Side-chain swaps in a minibinder against a Veillonellaceae nitroreductase domain-containing protein

The target is a nitroreductase domain-containing protein from Veillonellaceae.

Target sequence: MLEAIYKRRSIRHFLQKPIPQEDLNQILEAGMWAPSEKNAQPWKFIVIRGAERKAMVKCLKEGIMKNRKGEENAIFGKKYEKFIPSAIYTARVLEQAPVIVFVMNTKGLNYREDHPKDEYLMELADIQSISAAIQNMCLEATNRNIGSLWTCNVFFAYDELKEWLHEDGEMAAAIAFGYTDKEVRPLPRKPMDQVVEYRGDYPDEWKDMLK

Starting binder sequence: SLEDLLDEAIDELRESADDPDGQFRIFAEALQRLLSRDDVTDDAIDRFLDAYDEIVPDGVYFDEDDFFTI

Structure prediction before any mutation:
């Protein structure tokens, strides 16, 4: 197994030091090499650094509080109140990280409108493509000893952040990147026999090839 | 007062240093009490988060109560 696949962790404590431009370029390029449905490459990476992080976090905190208060236009509202503490802590993490990358779905459907079922199923393929790009970036960062946090907690401020970003596409995720001096233990994995099922087997002539 | 509630919330965090399995739950419940005040400020929240960072061991984990961190 590639070592980075085993080593990748969600990092929530970032050192206050820059990521060199060459390393950042390699991380972004790793995302660009992801496969995509029909090779559509339905992503746009928006890199936030420096003072822009404070403006971004202000928008994020405003959206989080709208949801906690149950304001009329809040996407999640009070139903999701138990997740507000982790969202607030994530806003702090995003402000601390030297680099934030918003990943836009350039083919995204506006979630506040209804769409035909076939369009939702096609969007799932675009989301899978974007997820491949995000994981490639996180693995490349890990291979360079750069920590990452892949978060959709920014969805608490979906409309606020989309307006702030001023982009036509739909927001898919935010990724924090930075160095860390924290060692993060791996979370447990389900046993293989809980998630893998075999149906059928190779023909006998093929099994003889493995001998 | 807000300051009194903040001091109590920080004390609860410090006591949770002896309860690693319950630290996030204690953090979450205390933060929700602070957020329930009409006069809560960003400064009060930041001071509470500073106190949490001081007591949390290496690696902060939001396993079953983390919303959309992948």
């Amino acid at each position: 197994m590639l070592e980075a696949i085993y080593k990748r962790r969600s990092i929530r404590h970032f050192l206050q030091k820059p990521i060199p431009q060459e390393d950042l370029n390699q991380i972004l390029e790793a995302g660009m090499w992801a496969p995509s449905e029909k090779n559509a490459q339905p992503w746009k990476f928006i890199v936030i650094r420096g003072a822009e992080r404070k403006a971004m976090v202000k928008c994020l905190k405003e959206g989080i509080m709208k949801n906690r208060k149950g304001e009329e236009n809040a996407i999640f509202g009070k139903k999701y109140e138990k997740f507000i503490p982790s969202a607030i802590y994530t806003a702090r993490v995003l402000e601390q990280a030297p680099v934030i990358v918003f990943v836009m779905n350039t083919k995204g459907l506006n979630y506040r409108e209804d769409h035909p079922k076939d369009e939702y199923l096609m969007e799932l393929a675009d989301i899978q493509s974007i997820s491949a790009a995000i994981q490639n970036m996180c693995l490349e960062a890990t291979n360079r000893n750069i920590g990452s946090l892949w978060t959709c907690n920014v969805f608490f401020a979906y409309d606020e952040l989309k307006e702030w970003l001023h982009e036509d596409g739909e927001m898919a995720a935010a990724i924090a990147f930075g160095y860390t001096d924290k060692e993060v233990r791996p979370l447990p994995r389900k046993p293989m026999d809980q998630v893998v099922e075999y149906r059928g087997d190779y023909p006998d002539e093929w099994k003889d090839m493995l001998k | 007062s807000l300051e009194d509630l903040l001091d109590e919330a920080i004390d609860e965090l410090r006591e949770s240093a002896d309860d690693p399995d319950g630290q996030f739950r204690i953090f979450a419940e205390a933060l929700q009490r602070l957020l329930s005040r009409d006069d809560v400020t960003d400064d009060a929240i930041d001071r509470f988060l500073d106190a949490y960072d001081e007591i949390v061991p290496d690696g902060v984990y939001f396993d079953e109560d983390d919303f959309f961190t992948i």

All structures and binding outcomes described here are computational predictions rather than measurements.

The first variant, A28V/L31W, may render the binder far less potent than its parent, the best design so far and here the starting sequence. In the parent's second helix, A28 and L31 rest against target P85, and L31 also meets I88. The variant cannot be placed reliably on the target. Both swaps add bulk, so crowding is plausible, though neither can be singled out. The parent is kept.

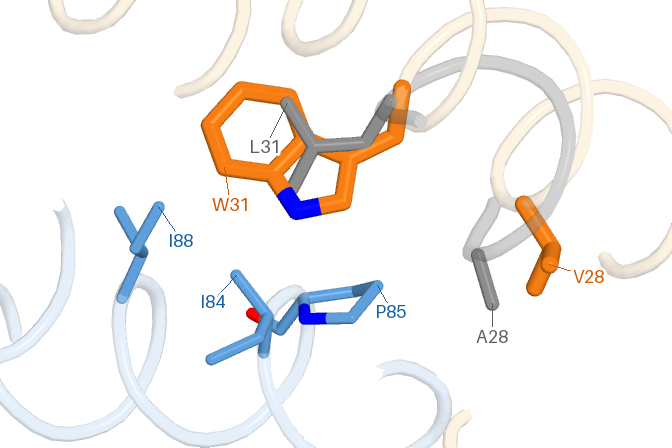
The A28V/L31W swaps beside target I84, P85 and I88, with old side chains in gray, new ones in orange and target residues in blue. Throughout, dashed lines are the polar contacts of just the one model drawn; the description keeps to bonds found in a majority of the models.

Taken on its own, F68I, in the binder's C-terminal tail, appears to be roughly binding-neutral. Phenylalanine touches target C152 and F155, whereas isoleucine loses F155 but adds backbone hydrogen bonds to T151 and N153. Both pair their backbone with that of C152, which suggests that the main chain matters more here than the ring. The swap is not adopted.

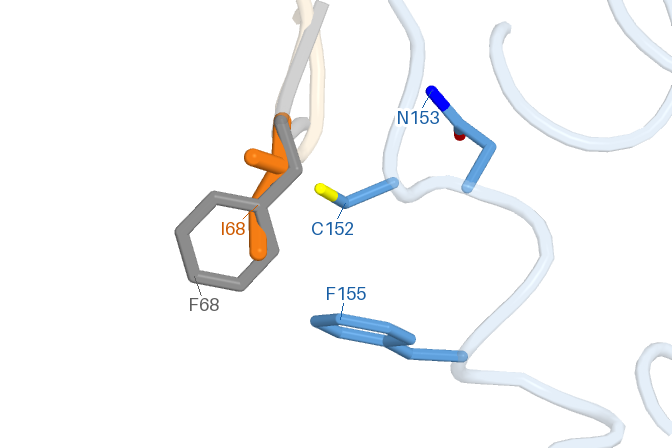
The F68I swap with target C152, N153 and F155.

According to the structural model, Q32D/Y61F leaves binding essentially unaffected. Binder Q32, in the second helix, hydrogen-bonds to target R68 and the backbone of E81 and lies against P85. Aspartate gives up E81 and P85 but forms a salt bridge with R68, perhaps an even trade. In the tail, Y61 only grazes target R185, and F61 is similarly marginal at R12. The parent stands.

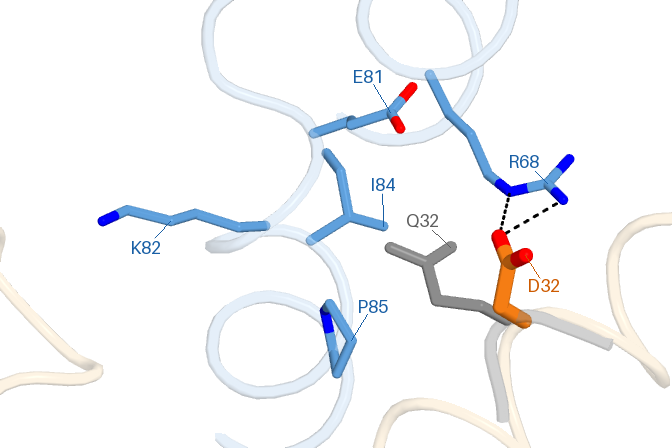
The Q32D swap with target R68, E81 and P85.

L49I, in the third helix, may leave the binder about as potent as the parent. Leucine lies along target R92, and isoleucine keeps that contact while also reaching Y89, although binder F27 loses touch with P85. The site seems to accept either aliphatic shape, and leucine is retained.

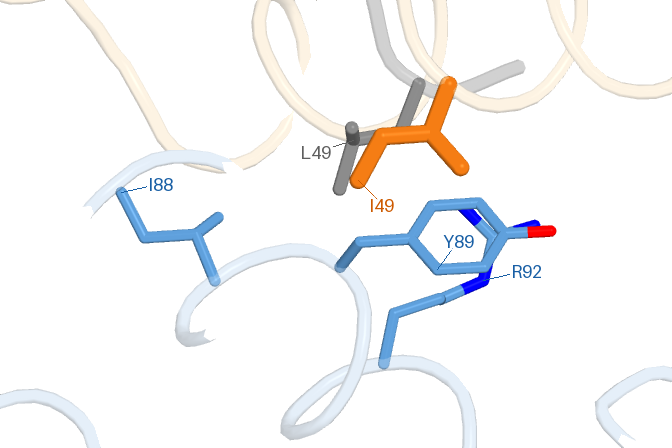
The L49I swap with target I88, Y89 and R92.

Taken as a pair, D53M/F67M appears to make little difference to binding. In the third helix, binder D53 hydrogen-bonds to target Y89 and forms a salt bridge with R92. Methionine offers both only nonpolar contact, while binder D46 gains salt bridges to K61 and R92. In the tail, M67 keeps the phenylalanine's contacts with target Y80 and F83 and extends to F76 and F156. Gains may offset losses, and neither swap is carried forward.

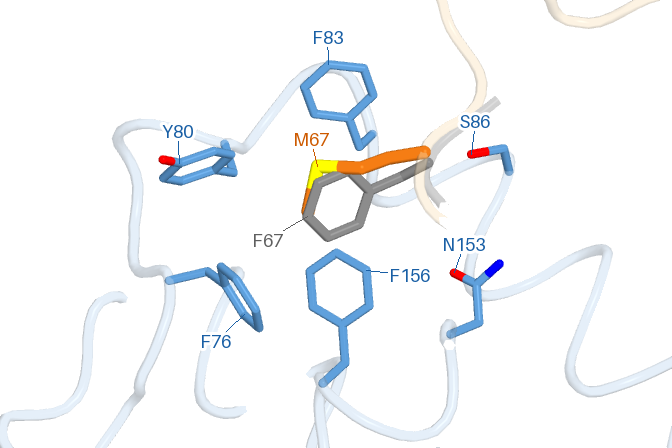
The F67M swap with target F76, Y80, F83 and F156.

In the structural model, L35F/D53Y decreases binding. Binder F35, in the second helix, meets target M65, R68 and I88 as leucine does, but loses the backbone hydrogen bond to R68. Y53 reaches target H13, V93, Q96 and the backbone of F14, at the expense of the Y89 hydrogen bond and R92 salt bridge. The wider contact brings no net benefit, and this variant cannot apportion the loss. Both swaps are dropped.

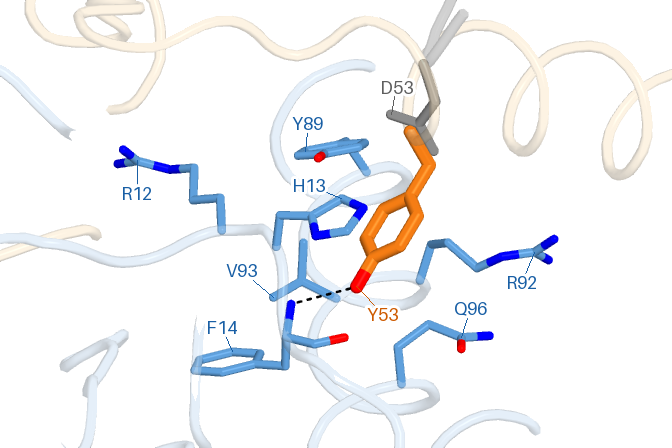
The D53Y swap with target H13, F14, Y89, R92, V93 and Q96.

L35F/F67V may make the binder less potent than the parent. F35 adds contact with target I84, but nearby binder Q32 loses its hydrogen bonds to R68. The short V67 still touches target F83 and no longer reaches Y80. Either a disturbed helix or an underfilled aromatic site could be responsible, and the parent is unchanged.

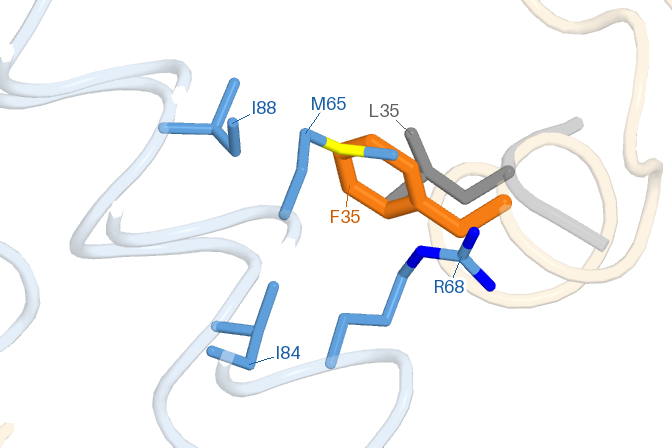
The L35F swap with target M65, R68, I84 and I88.

By itself, L49D appears to disfavor binding strongly. The parent's leucine lies against target R92, but with aspartate no dependable bound arrangement emerges. Although an acid might seem a natural partner for arginine, the tolerance for isoleucine suggests that this position needs nonpolar surface, and partly burying a carboxylate is costly. Leucine stays.

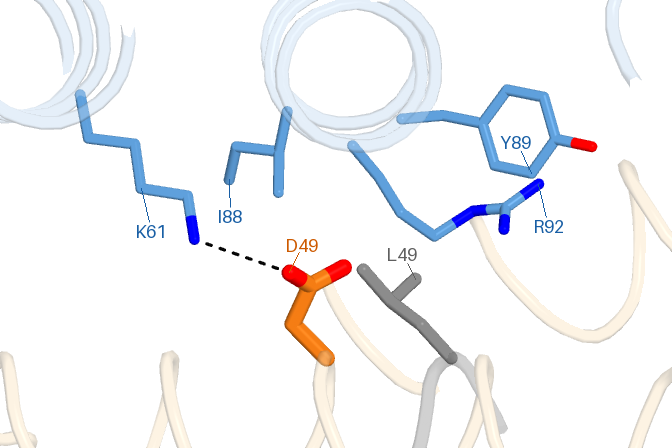
The L49D swap with target K61, I88, Y89 and R92.

According to the structural model, V56K increases binding. Valine, just after the third helix, has no consistent target contact, whereas K56 makes a backbone hydrogen bond to target K182. Elsewhere, binder D21 gains a salt bridge with R185, I45 meets M65 and L49 meets I88, while Q32 and L35 lose contacts with R68. The benefit may therefore come from a resettling of the binder more than from the lysine's charge. This variant becomes the parent.

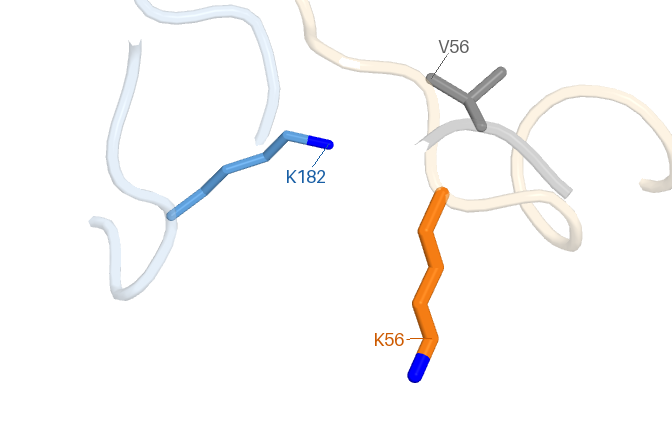
The V56K swap with target K182.

D42E/D65Y may render the binder more potent than this new parent. In the third helix, D42 has no regular partner, and the longer glutamate just brushes target K61. In the tail, D65 only skims target S86, whereas tyrosine lies against K82, whose methylene chain suits an aromatic ring. Binder T69 also gains contact with L149. The tyrosine contact is the more visible change, but neither swap is tested separately. Both join V56K in the parent.

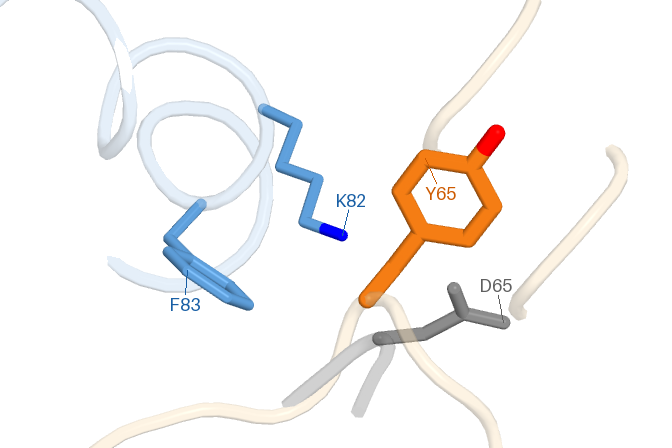
The D65Y swap with target K82 and F83.

Taken together, L49I/T69S appears to disfavor binding. Binder L49 now touches target I88 and R92 and makes a backbone hydrogen bond to R92. Isoleucine exchanges I88 for Y89 and loses that bond. In the tail, T69 rests on target L149 and hydrogen-bonds to N153, whereas serine abandons both and bonds to R12. The earlier neutrality of L49I casts suspicion on serine, though the parent has since changed. Neither swap is kept.

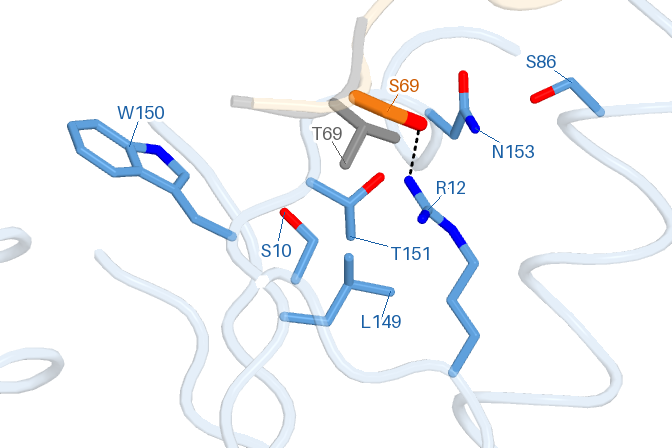
The T69S swap with target R12, L149 and N153.

The structural model indicates that T69S alone decreases binding. Serine again trades target L149 and N153 for a hydrogen bond to R12, and a new contact between binder F68 and target F156 does not compensate. Threonine's methyl group probably supplies the nonpolar contact and helps orient the hydroxyl. This swap could account for the preceding loss without L49I, and threonine remains.

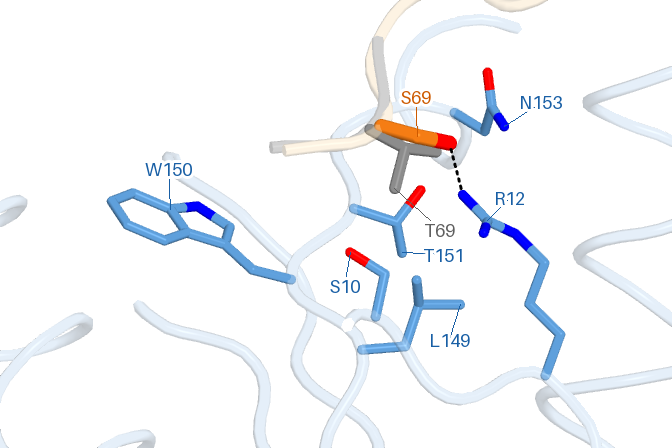
The T69S swap with target R12, L149, T151 and N153.

I70Q, at the binder's C-terminus, may lower potency relative to the parent. Glutamine preserves isoleucine's backbone hydrogen bonds to target S10 and W150 and still lies against W150, so these contacts do not explain the result. A polar amide may suit the tryptophan less well, and neighboring binder T69 loses L149, although E42 gains a salt bridge with K61. Isoleucine is retained.

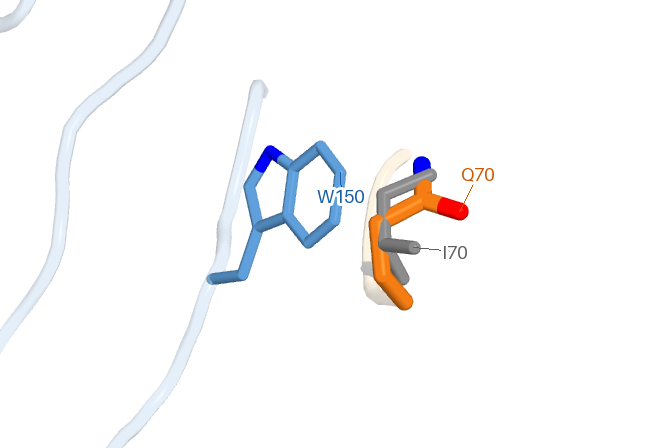
The I70Q swap with target W150.

Taken on its own, Q32D appears to disfavor binding. In the current parent, binder Q32 rests against target K82 and P85. Aspartate gives these up for a salt bridge with R68 and sits close to the like charge of E81. The salt bridge from binder D38 to target K69 also disappears, along with the I45 contact to M65 and the L49 contact to I88. Since Q32D was neutral alongside Y61F in the starting design, its cost seems to depend on context. The swap is rejected.

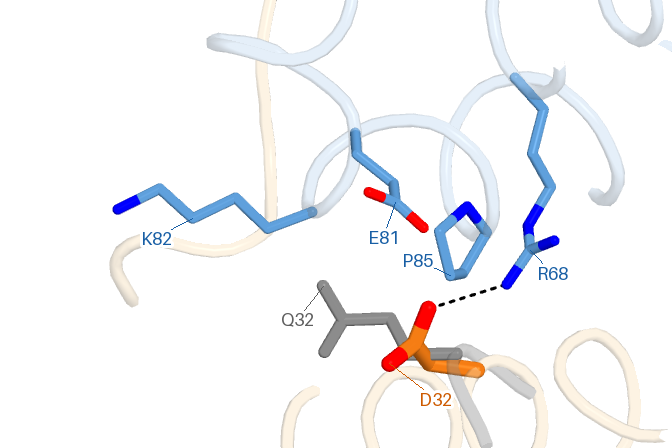
The Q32D swap with target R68, E81, K82 and P85.

According to the structural model, L35F alone sharply decreases binding. Leucine sits against target M65 and I88, and phenylalanine adds R68 and I84. However, binder D38 loses K69, I45 loses M65, and L49 loses its backbone bond to R92. The larger ring may displace its surroundings, which would also fit the predicted losses in both earlier variants containing it. The parent keeps leucine.

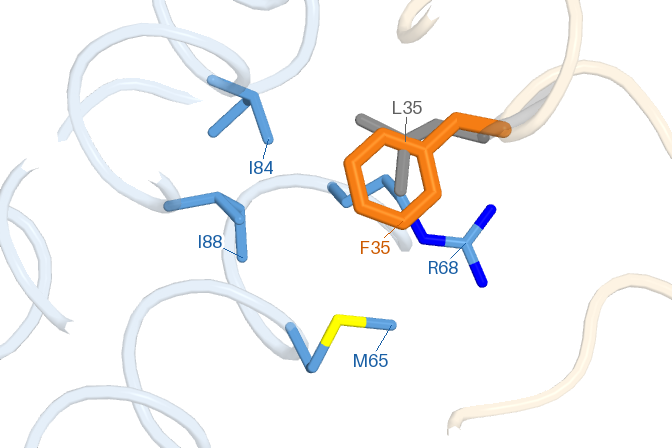
The L35F swap with target M65, R68, I84 and I88.

A28L/T69S may leave the binder less potent than the parent. Binder L28 extends alanine's contact with target P85 to S86, while F24 shifts from S86 to Y89 and F27 loses P85. S69 once more exchanges target L149 and N153 for R12. Because T69S is unfavorable alone, leucine's own effect is unresolved, beyond its failure to rescue the variant. Both swaps are set aside.

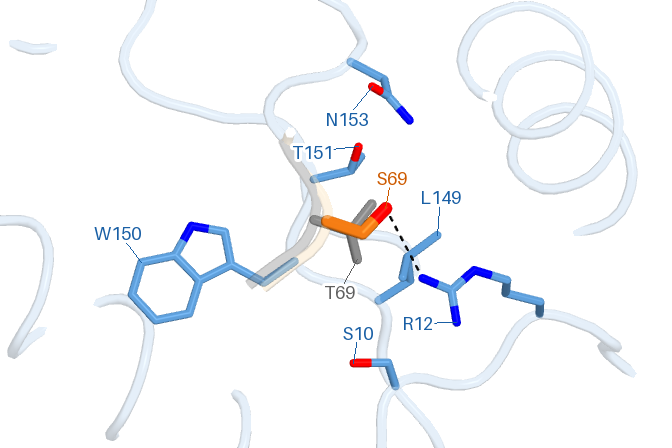
The T69S swap with target S10, R12, L149 and N153.

In isolation, E64A appears to disfavor binding. This tail glutamate has only glancing contact with target K82 and F83, and alanine just grazes F83. More tellingly, neighboring binder Y65 loses its contact with K82. The glutamate may help position the tail or attract the lysine from a distance. The parent is retained.

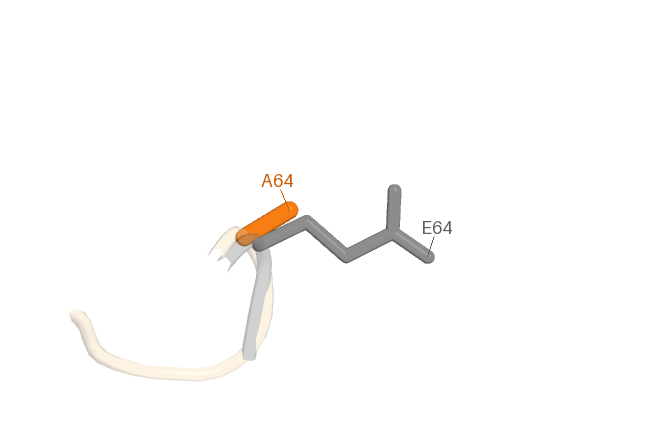
The E64A swap, with no target residue close enough to be drawn.

The best design overall carries D42E/V56K/D65Y. It is predicted to bind far better than the starting design, and its interface is modelled with confidence.

Final binder sequence: SLEDLLDEAIDELRESADDPDGQFRIFAEALQRLLSRDDVTEDAIDRFLDAYDEIKPDGVYFDEYDFFTI

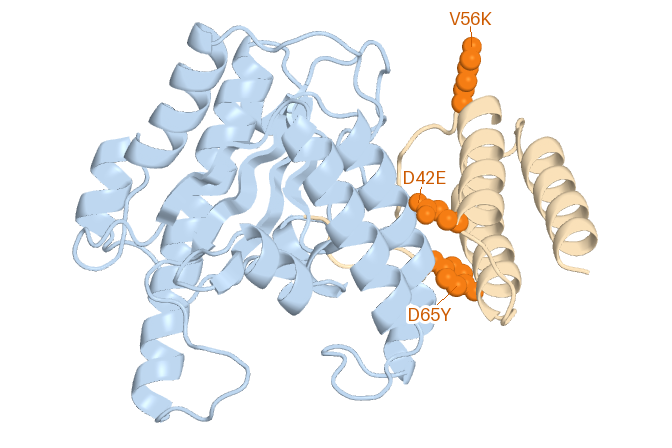
The final complex, with the target in pale blue, the binder in pale orange and side chains that differ from the start as orange spheres.

The predictions favor a binder that covers target M65, P85, I88 and Y89 with closely fitted nonpolar side chains. Binder A28, L31 and L35 supply much of this surface, flanked by aromatic F24, F27 and Y52. Position 49 favors leucine or isoleucine, and position 32 a neutral glutamine against target K82 and P85. Around this core, acids meet the target's basic residues: binder D50 and D53 pair with R92, D38 with K69, D21 and D58 with R185, and D66 with R12. Most of these pairs are untested, and D53 can give way to methionine when accompanied by F67M.

In the tail, the predictions favor backbone pairing with target W150 and C152, a long or aromatic hydrophobic residue at binder position 67 against Y80 and F83, phenylalanine or isoleucine at 68, threonine at 69 and isoleucine at 70. Binder K56, E64 and the E42/Y65 pair are also favored despite their modest direct contacts. The changes to avoid are phenylalanine at binder position 35, joint enlargement of 28 and 31, aspartate at 49 or, in the improved design, at 32, alanine at 64, serine at 69 and glutamine at 70. On this target, an added contact is not predicted to help if it unsettles those around it.